How can an antibody grip a surface that mixes exposed hydrophobic side chains with many acidic ones? Covering the first kind is usually favorable, while burying the second without polar partners is costly. The target is a DUF669 domain-containing protein from Dorea longicatena, and the binder is an antibody Fv. Every structure and outcome here comes from prediction, with nothing measured.

Target: MLLQKLKAGIYTGKIKTYNTRRSNRTGLTYLNLTVTIKANGQKVDFQKSYCLDPGKNMDIIEIMEAVDGVDVDEEADFEKLYNHFFKVSIVYNKLGQPFIAELQVAEDFEVEEEDLF

Starting design: VH: EVQLVQSGAEVKKPGESLKISCKGSGYTSTYAAFHWVRQAPGQRLEWMGSINTSNGKPAYNQKFKDRFVFSLDTSVSTAYLQISSLKAEDTAVYYCARHGILLRPYWGQGTTVTVSS VL: DIQMTQSPSSVSASVGDRVTITCSASQGISKFINWYQQKPGKAPKLLIYHARRLKSGVPSRFSGSGSGTDFTLTISSLQPEDFATYYCQYVFDGIMTFGGGTKLEIK

Numbering runs sequentially along each chain. Binder residues are marked heavy-chain or light-chain, and unmarked residues belong to the target. The starting design is the first lead.

## Step 1: CDR-H2

Problem: What do heavy-chain S54R and N55F do?

Solution: The variant scores far below the current lead, with no reliable docking. Heavy-chain Ser54 had a backbone hydrogen bond to Arg22, and heavy-chain Asn55 grazed the nearby loop. Two bulky side chains may crowd this spot.

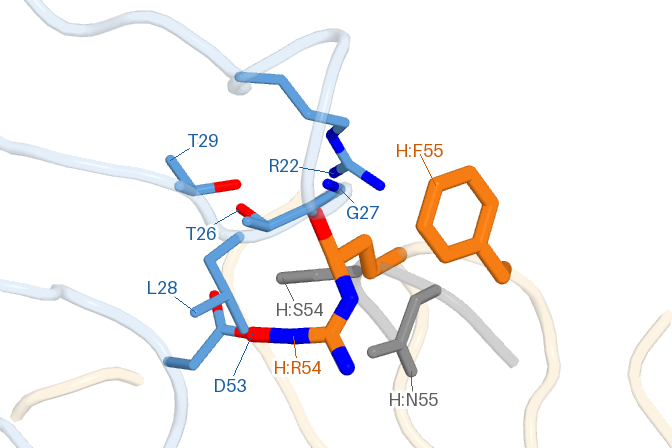
Heavy-chain S54R and N55F near Arg22 and Thr26, with old side chains gray, new ones orange and target residues blue. In every panel, a dashed line is a polar contact in that particular model; the description keeps to bonds found in a majority of the models.

## Step 2: CDR-H3

Problem: How do heavy-chain L102K and R104Q fare?

Solution: They score level with the current lead, which stays. Heavy-chain Lys102 trades packing on Val72 for a salt bridge to Asp68. Heavy-chain Gln104 packs on Val72, whose backbone the arginine hydrogen-bonded. These exchanges may cancel.

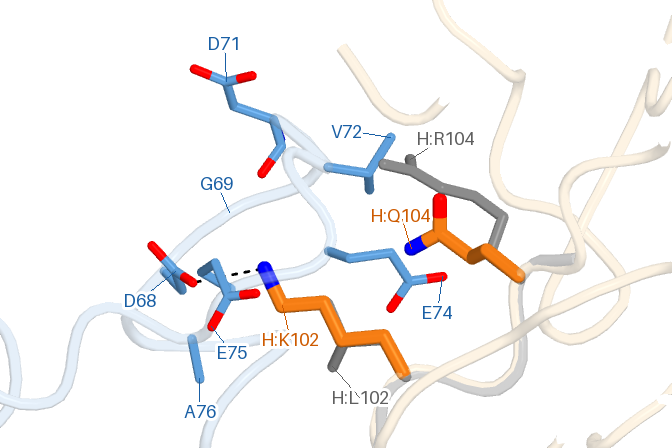
Heavy-chain L102K and R104Q near Asp68 and Val72.

## Step 3: CDR-H1 and CDR-L1

Problem: What follows from heavy-chain Y27I with light-chain F32L?

Solution: The pair scores below the current lead, and its placement is uncertain. Heavy-chain Tyr27 only brushed Glu75, while light-chain Phe32 covered helical Met58, Ile61 and Glu62. Neither replacement can be blamed alone.

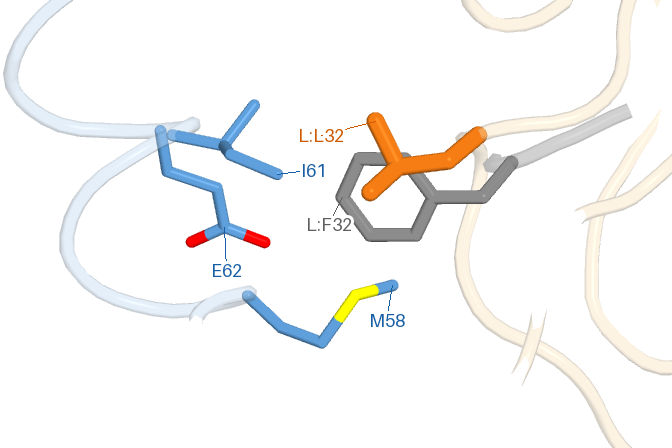
Light-chain F32L beside Met58, Ile61 and Glu62.

## Step 4: CDR-H1

Problem: Where do heavy-chain T30D and A33S leave the design?

Solution: It scores above the current lead, so both carry forward. Heavy-chain Thr30 had no stable partner, but aspartate forms a salt bridge with Arg22, on a target strand. That is a plausible source of the gain, since heavy-chain position 33 still only skims Pro54.

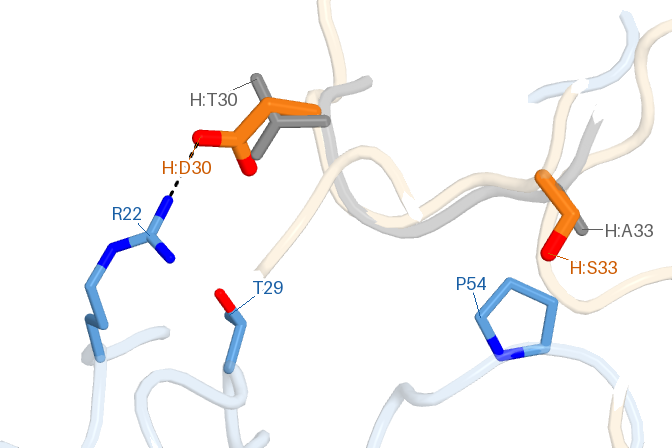
Heavy-chain T30D and A33S with Arg22 and Pro54.

## Step 5: Three loops

Problem: What about heavy-chain S29I and P105A with light-chain K31R?

Solution: This combination scores far below the current lead and finds no dependable pose. Heavy-chain Ser29 hydrogen-bonded to Glu75, light-chain Lys31 paired with Glu62 and Glu65, and heavy-chain Pro105 had no lasting contact. Arginine keeps the charge and proline can shape a loop, but the cause is unresolved.

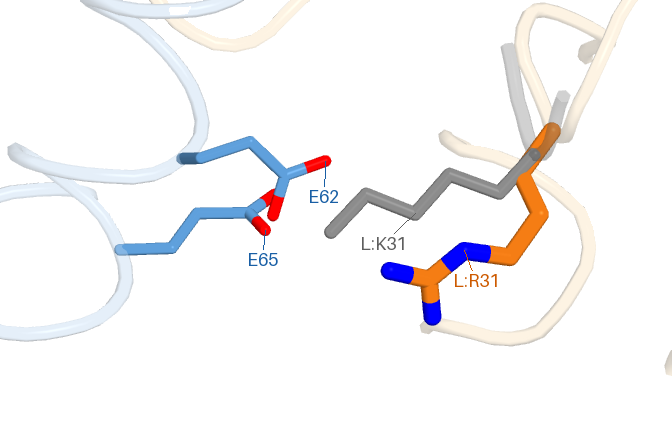
Light-chain K31R by Glu62 and Glu65, overlaid on the earlier design's pose.

## Step 6: CDR-H3

Problem: What happens with heavy-chain G100D and I101F?

Solution: Together they score above the current lead and become part of it. Heavy-chain Phe101 keeps isoleucine's contacts with Leu52, Ala76 and Phe78, reaches Met64 instead of Ile60, and adds a backbone hydrogen bond to Gly55. The ring probably fills this hydrophobic patch better. Heavy-chain Asp100, like the glycine, makes little contact, though it could affect loop shape.

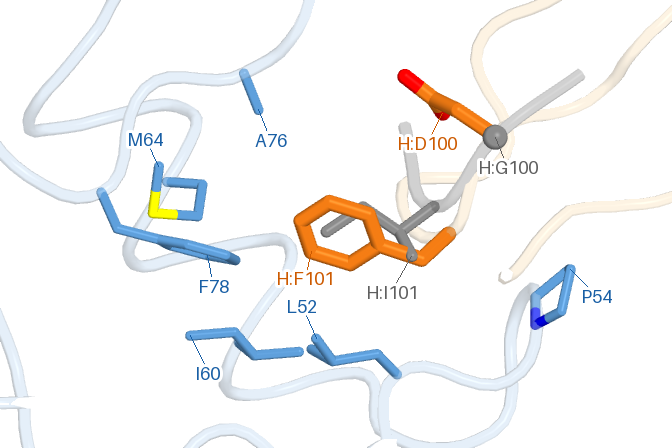
Heavy-chain I101F and G100D among Leu52, Pro54, Met64 and Phe78.

## Step 7: CDR-H1 and CDR-H3

Problem: How do heavy-chain G26R and L102F compare?

Solution: They score far below the current lead. Heavy-chain Arg26 finds no partner where glycine brushed Glu75. Heavy-chain Leu102 lay on Ile61 and Met64, whereas phenylalanine meets Met64, Glu65 and Ala76. The binder shifts, perhaps to accommodate the ring, and loses backbone hydrogen bonds to Asp73 and Glu75.

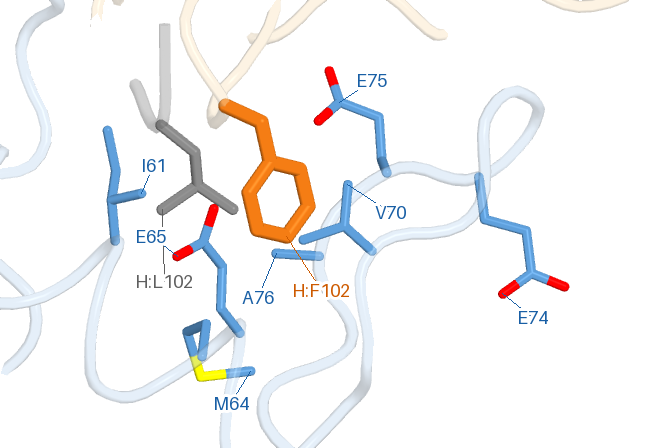
Heavy-chain L102F near Ile61, Met64, Glu65 and Ala76.

## Step 8: CDR-H1 and CDR-H3

Problem: What is the effect of heavy-chain S33N and F101L?

Solution: The result scores far below the current lead. Heavy-chain Asn33 sits more firmly on Pro54 than serine did. Heavy-chain Leu101 keeps Leu52 and Phe78 and picks up Ile60, but gives up Met64, Ala76 and the Gly55 bond. This again suggests the patch prefers a ring.

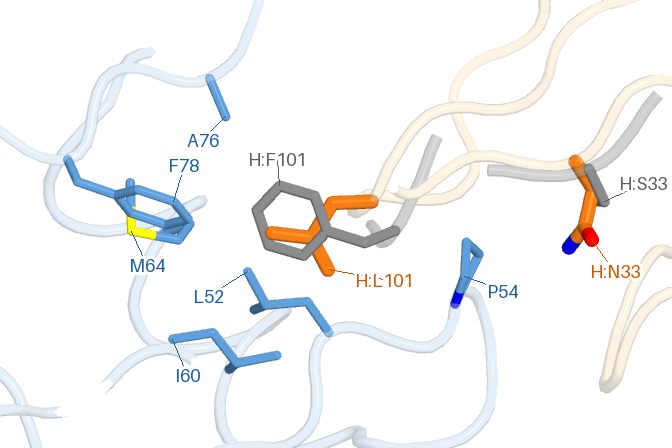
Heavy-chain F101L and S33N with Leu52, Pro54, Met64 and Phe78.

## Step 9: CDR-H1 and CDR-H3

Problem: How does the design respond to heavy-chain A32P and L102S?

Solution: It scores far below the current lead, without a trustworthy pose. Heavy-chain Ala32 hardly met Pro54, but proline could strain its loop. Serine may also be too small to cover Ile61 and Met64 as heavy-chain Leu102 did.

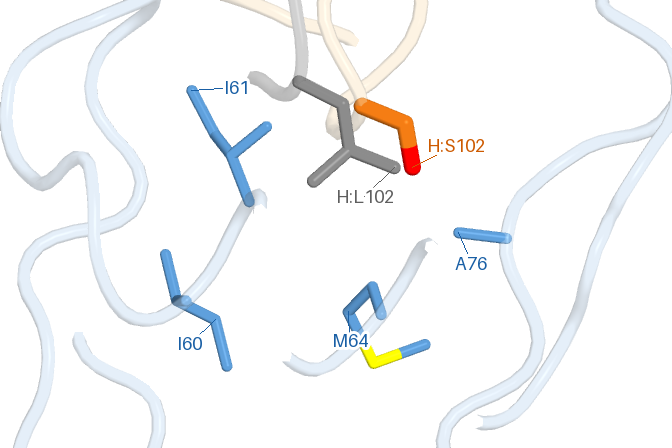
Heavy-chain L102S near Ile61 and Met64, overlaid on the earlier design's pose.

## Step 10: CDR-L1 and CDR-L2

Problem: What do light-chain F32L and S56D bring?

Solution: The variant scores on a par with the current lead and is set aside. Light-chain Leu32 preserves packing on Met58 and Ile61, so the ring seems dispensable. Light-chain Asp56 still touches Asp71 and adds a backbone hydrogen bond, possibly offset by repulsion between the two acids.

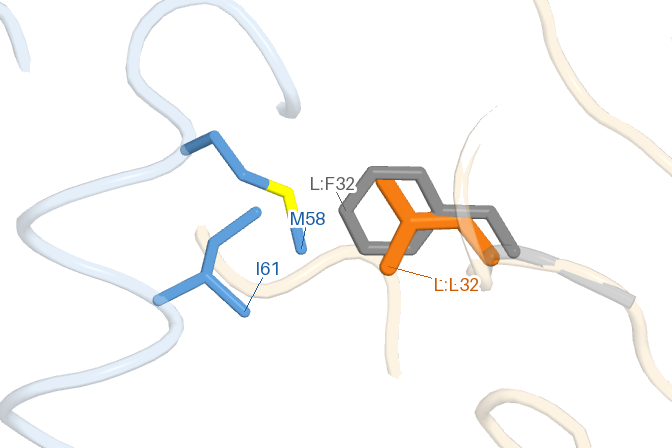
Light-chain F32L beside Met58 and Ile61.

## Step 11: CDR-H1 and CDR-L1

Problem: Where do heavy-chain G26K and light-chain K31N land?

Solution: They score far below the current lead, and no convincing complex emerges. Asparagine cannot replace the salt bridges from light-chain Lys31 to Glu62 and Glu65. Heavy-chain Gly26, near Glu75, may also allow a backbone shape that lysine and arginine resist.

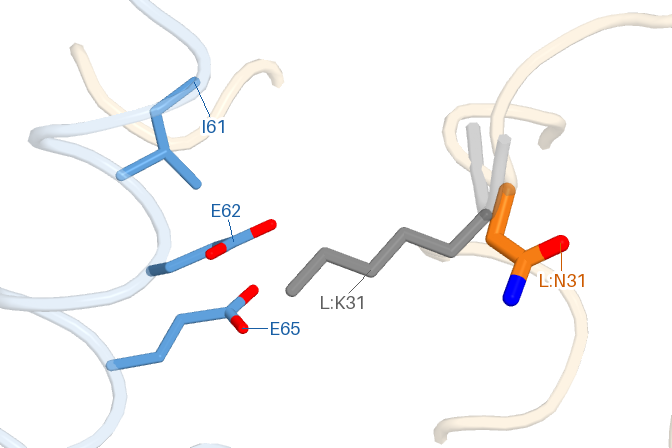
Light-chain K31N near Glu62 and Glu65.

## Step 12: Three loops

Problem: What comes of heavy-chain D30S with light-chain K31H and S56R?

Solution: The trio scores below the current lead. Heavy-chain Ser30 loses the Arg22 salt bridge, and light-chain His31 exchanges both glutamate salt bridges for a hydrogen bond and packing with Glu65. Light-chain Arg56 turns simple contact with Asp71 into a salt bridge, apparently too little compensation.

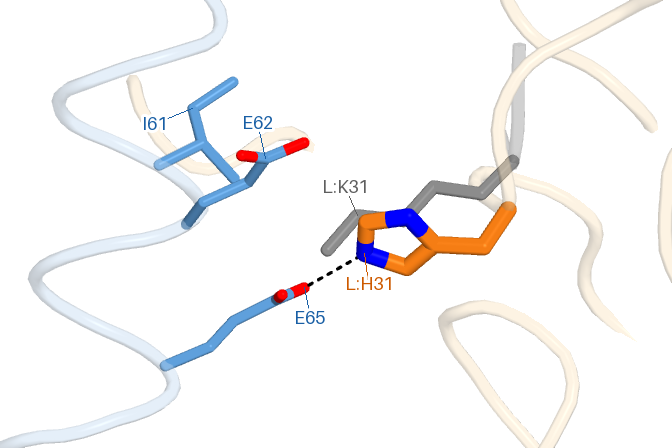
Light-chain K31H near Glu62 and Glu65.

## Step 13: CDR-H1, CDR-L2 and framework

Problem: How do heavy-chain S33R and light-chain Y49L and R53V perform?

Solution: They score about even with the current lead, which remains. Heavy-chain Arg33 gains a salt bridge to Asp53 and packs on Pro54. Light-chain Leu49 and Val53 both settle on Val70, giving up a hydrogen bond to its backbone and a Glu65 salt bridge, respectively. Gains and losses seem to balance.

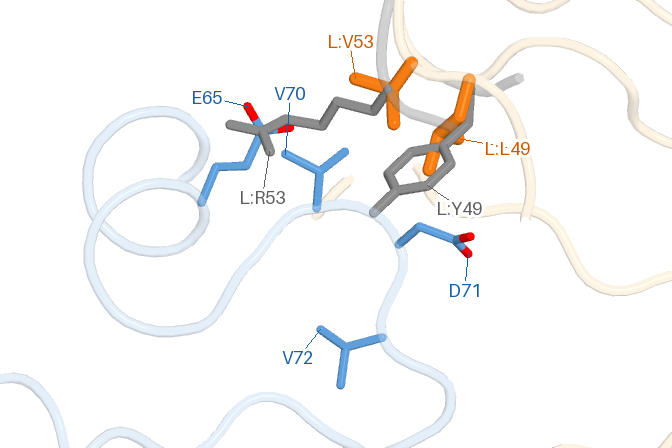
Light-chain Y49L and R53V around Glu65, Val70 and Val72.

## Step 14: CDR-H1 and framework

Problem: What results from heavy-chain T28D and D30Y with light-chain Y49F?

Solution: The design scores far below the current lead. Heavy-chain Asp28 loses threonine's hydrogen bonds to Glu75, plausibly through charge repulsion. Heavy-chain Tyr30 leaves Arg22 for Thr29 and Leu52. Light-chain Phe49 stays on Val72 but lacks a hydroxyl for the Val70 backbone.

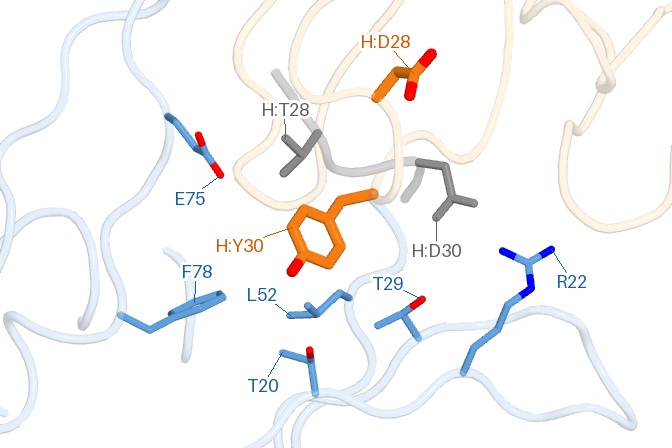
Heavy-chain D30Y and T28D near Arg22, Thr29, Leu52 and Glu75.

## Step 15: CDR-H3 and CDR-L2

Problem: What do heavy-chain R104Y and light-chain K55H change?

Solution: The pair scores far below the current lead. Heavy-chain Tyr104 hydrogen-bonds to Glu65 instead of the Glu74 backbone. Light-chain His55 reduces a salt bridge with Asp73 to a hydrogen bond. Both still touch Val72, so removing two positive charges beside this acidic loop may be the cost.

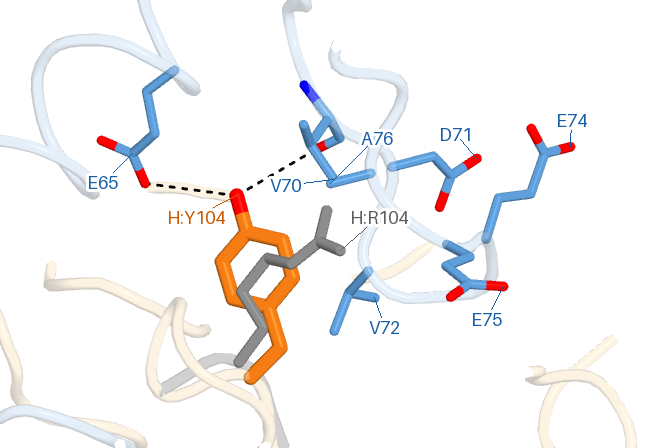
Heavy-chain R104Y among Glu65, Val70, Val72 and Glu74.

## Step 16: CDR-H1 and CDR-L1

Problem: How do heavy-chain S29W and D30N with light-chain F32I fare?

Solution: They score above the current lead and are kept. Heavy-chain Trp29 loses the Glu75 hydrogen bonds, heavy-chain Asn30 merely rests on Arg22, and light-chain Ile32 retains Met58 but not Ile61. These losses do not explain the gain. Contacts added elsewhere may contribute: heavy-chain Ser33 with Pro54, heavy-chain Ser54 with Asp53, and heavy-chain Leu103 with Ile61.

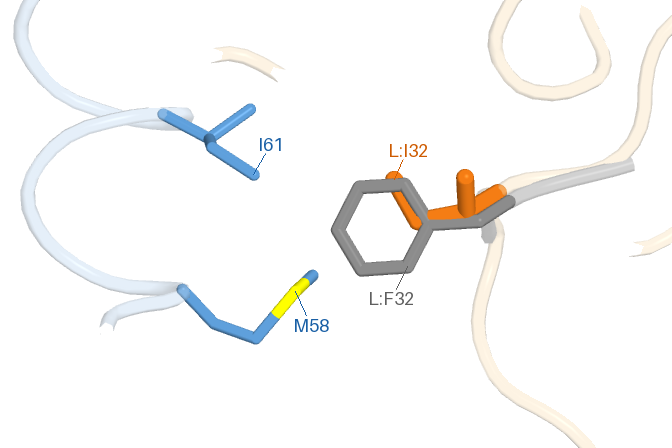
Light-chain F32I beside Met58 and Ile61.

## What the predictions favor

The best design comes from step 16 and scores far above the start, with a confidently predicted interface. It carries heavy-chain S29W, T30N, A33S, G100D and I101F, plus light-chain F32I.

Final design: VH: EVQLVQSGAEVKKPGESLKISCKGSGYTWNYASFHWVRQAPGQRLEWMGSINTSNGKPAYNQKFKDRFVFSLDTSVSTAYLQISSLKAEDTAVYYCARHDFLLRPYWGQGTTVTVSS VL: DIQMTQSPSSVSASVGDRVTITCSASQGISKIINWYQQKPGKAPKLLIYHARRLKSGVPSRFSGSGSGTDFTLTISSLQPEDFATYYCQYVFDGIMTFGGGTKLEIK

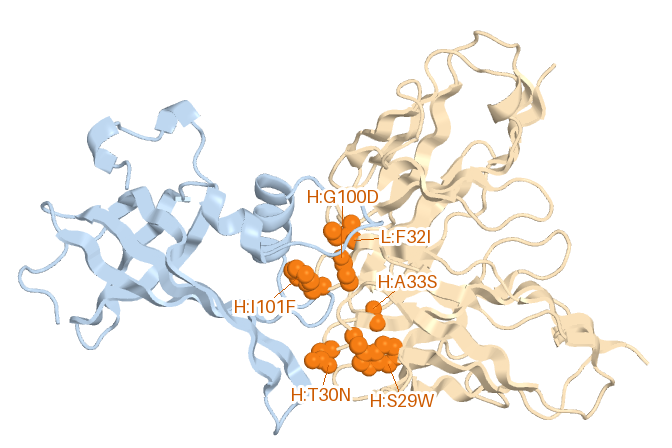
The whole final complex, with the target pale blue, the binder pale orange and side chains that differ from the start as orange spheres.

Because replacements came in groups, single-position preferences are inferences. The predictions favor a hydrophobic CDR-H3 center: heavy-chain Phe101 against Leu52, Met64 and Phe78, with heavy-chain Leu102 and Leu103 covering Ile61 and its neighbors. Light-chain position 32 can cover Met58 without a ring.

Around that center, they favor positive partners for the acids: light-chain Lys31 for Glu62 and Glu65, and light-chain Lys55 for Asp73. Heavy-chain Arg104 and Thr28 supply hydrogen bonds to the same loop as Asp73, at Glu74 and Glu75. The Arg22 salt bridge appears optional.

Changes to avoid, judging by the company they keep, include an acid facing Glu75, paired bulky residues at heavy-chain positions 54 and 55, a shrunken heavy-chain position 101, phenylalanine or serine at heavy-chain position 102, and loss of heavy-chain Gly26 or light-chain Lys31.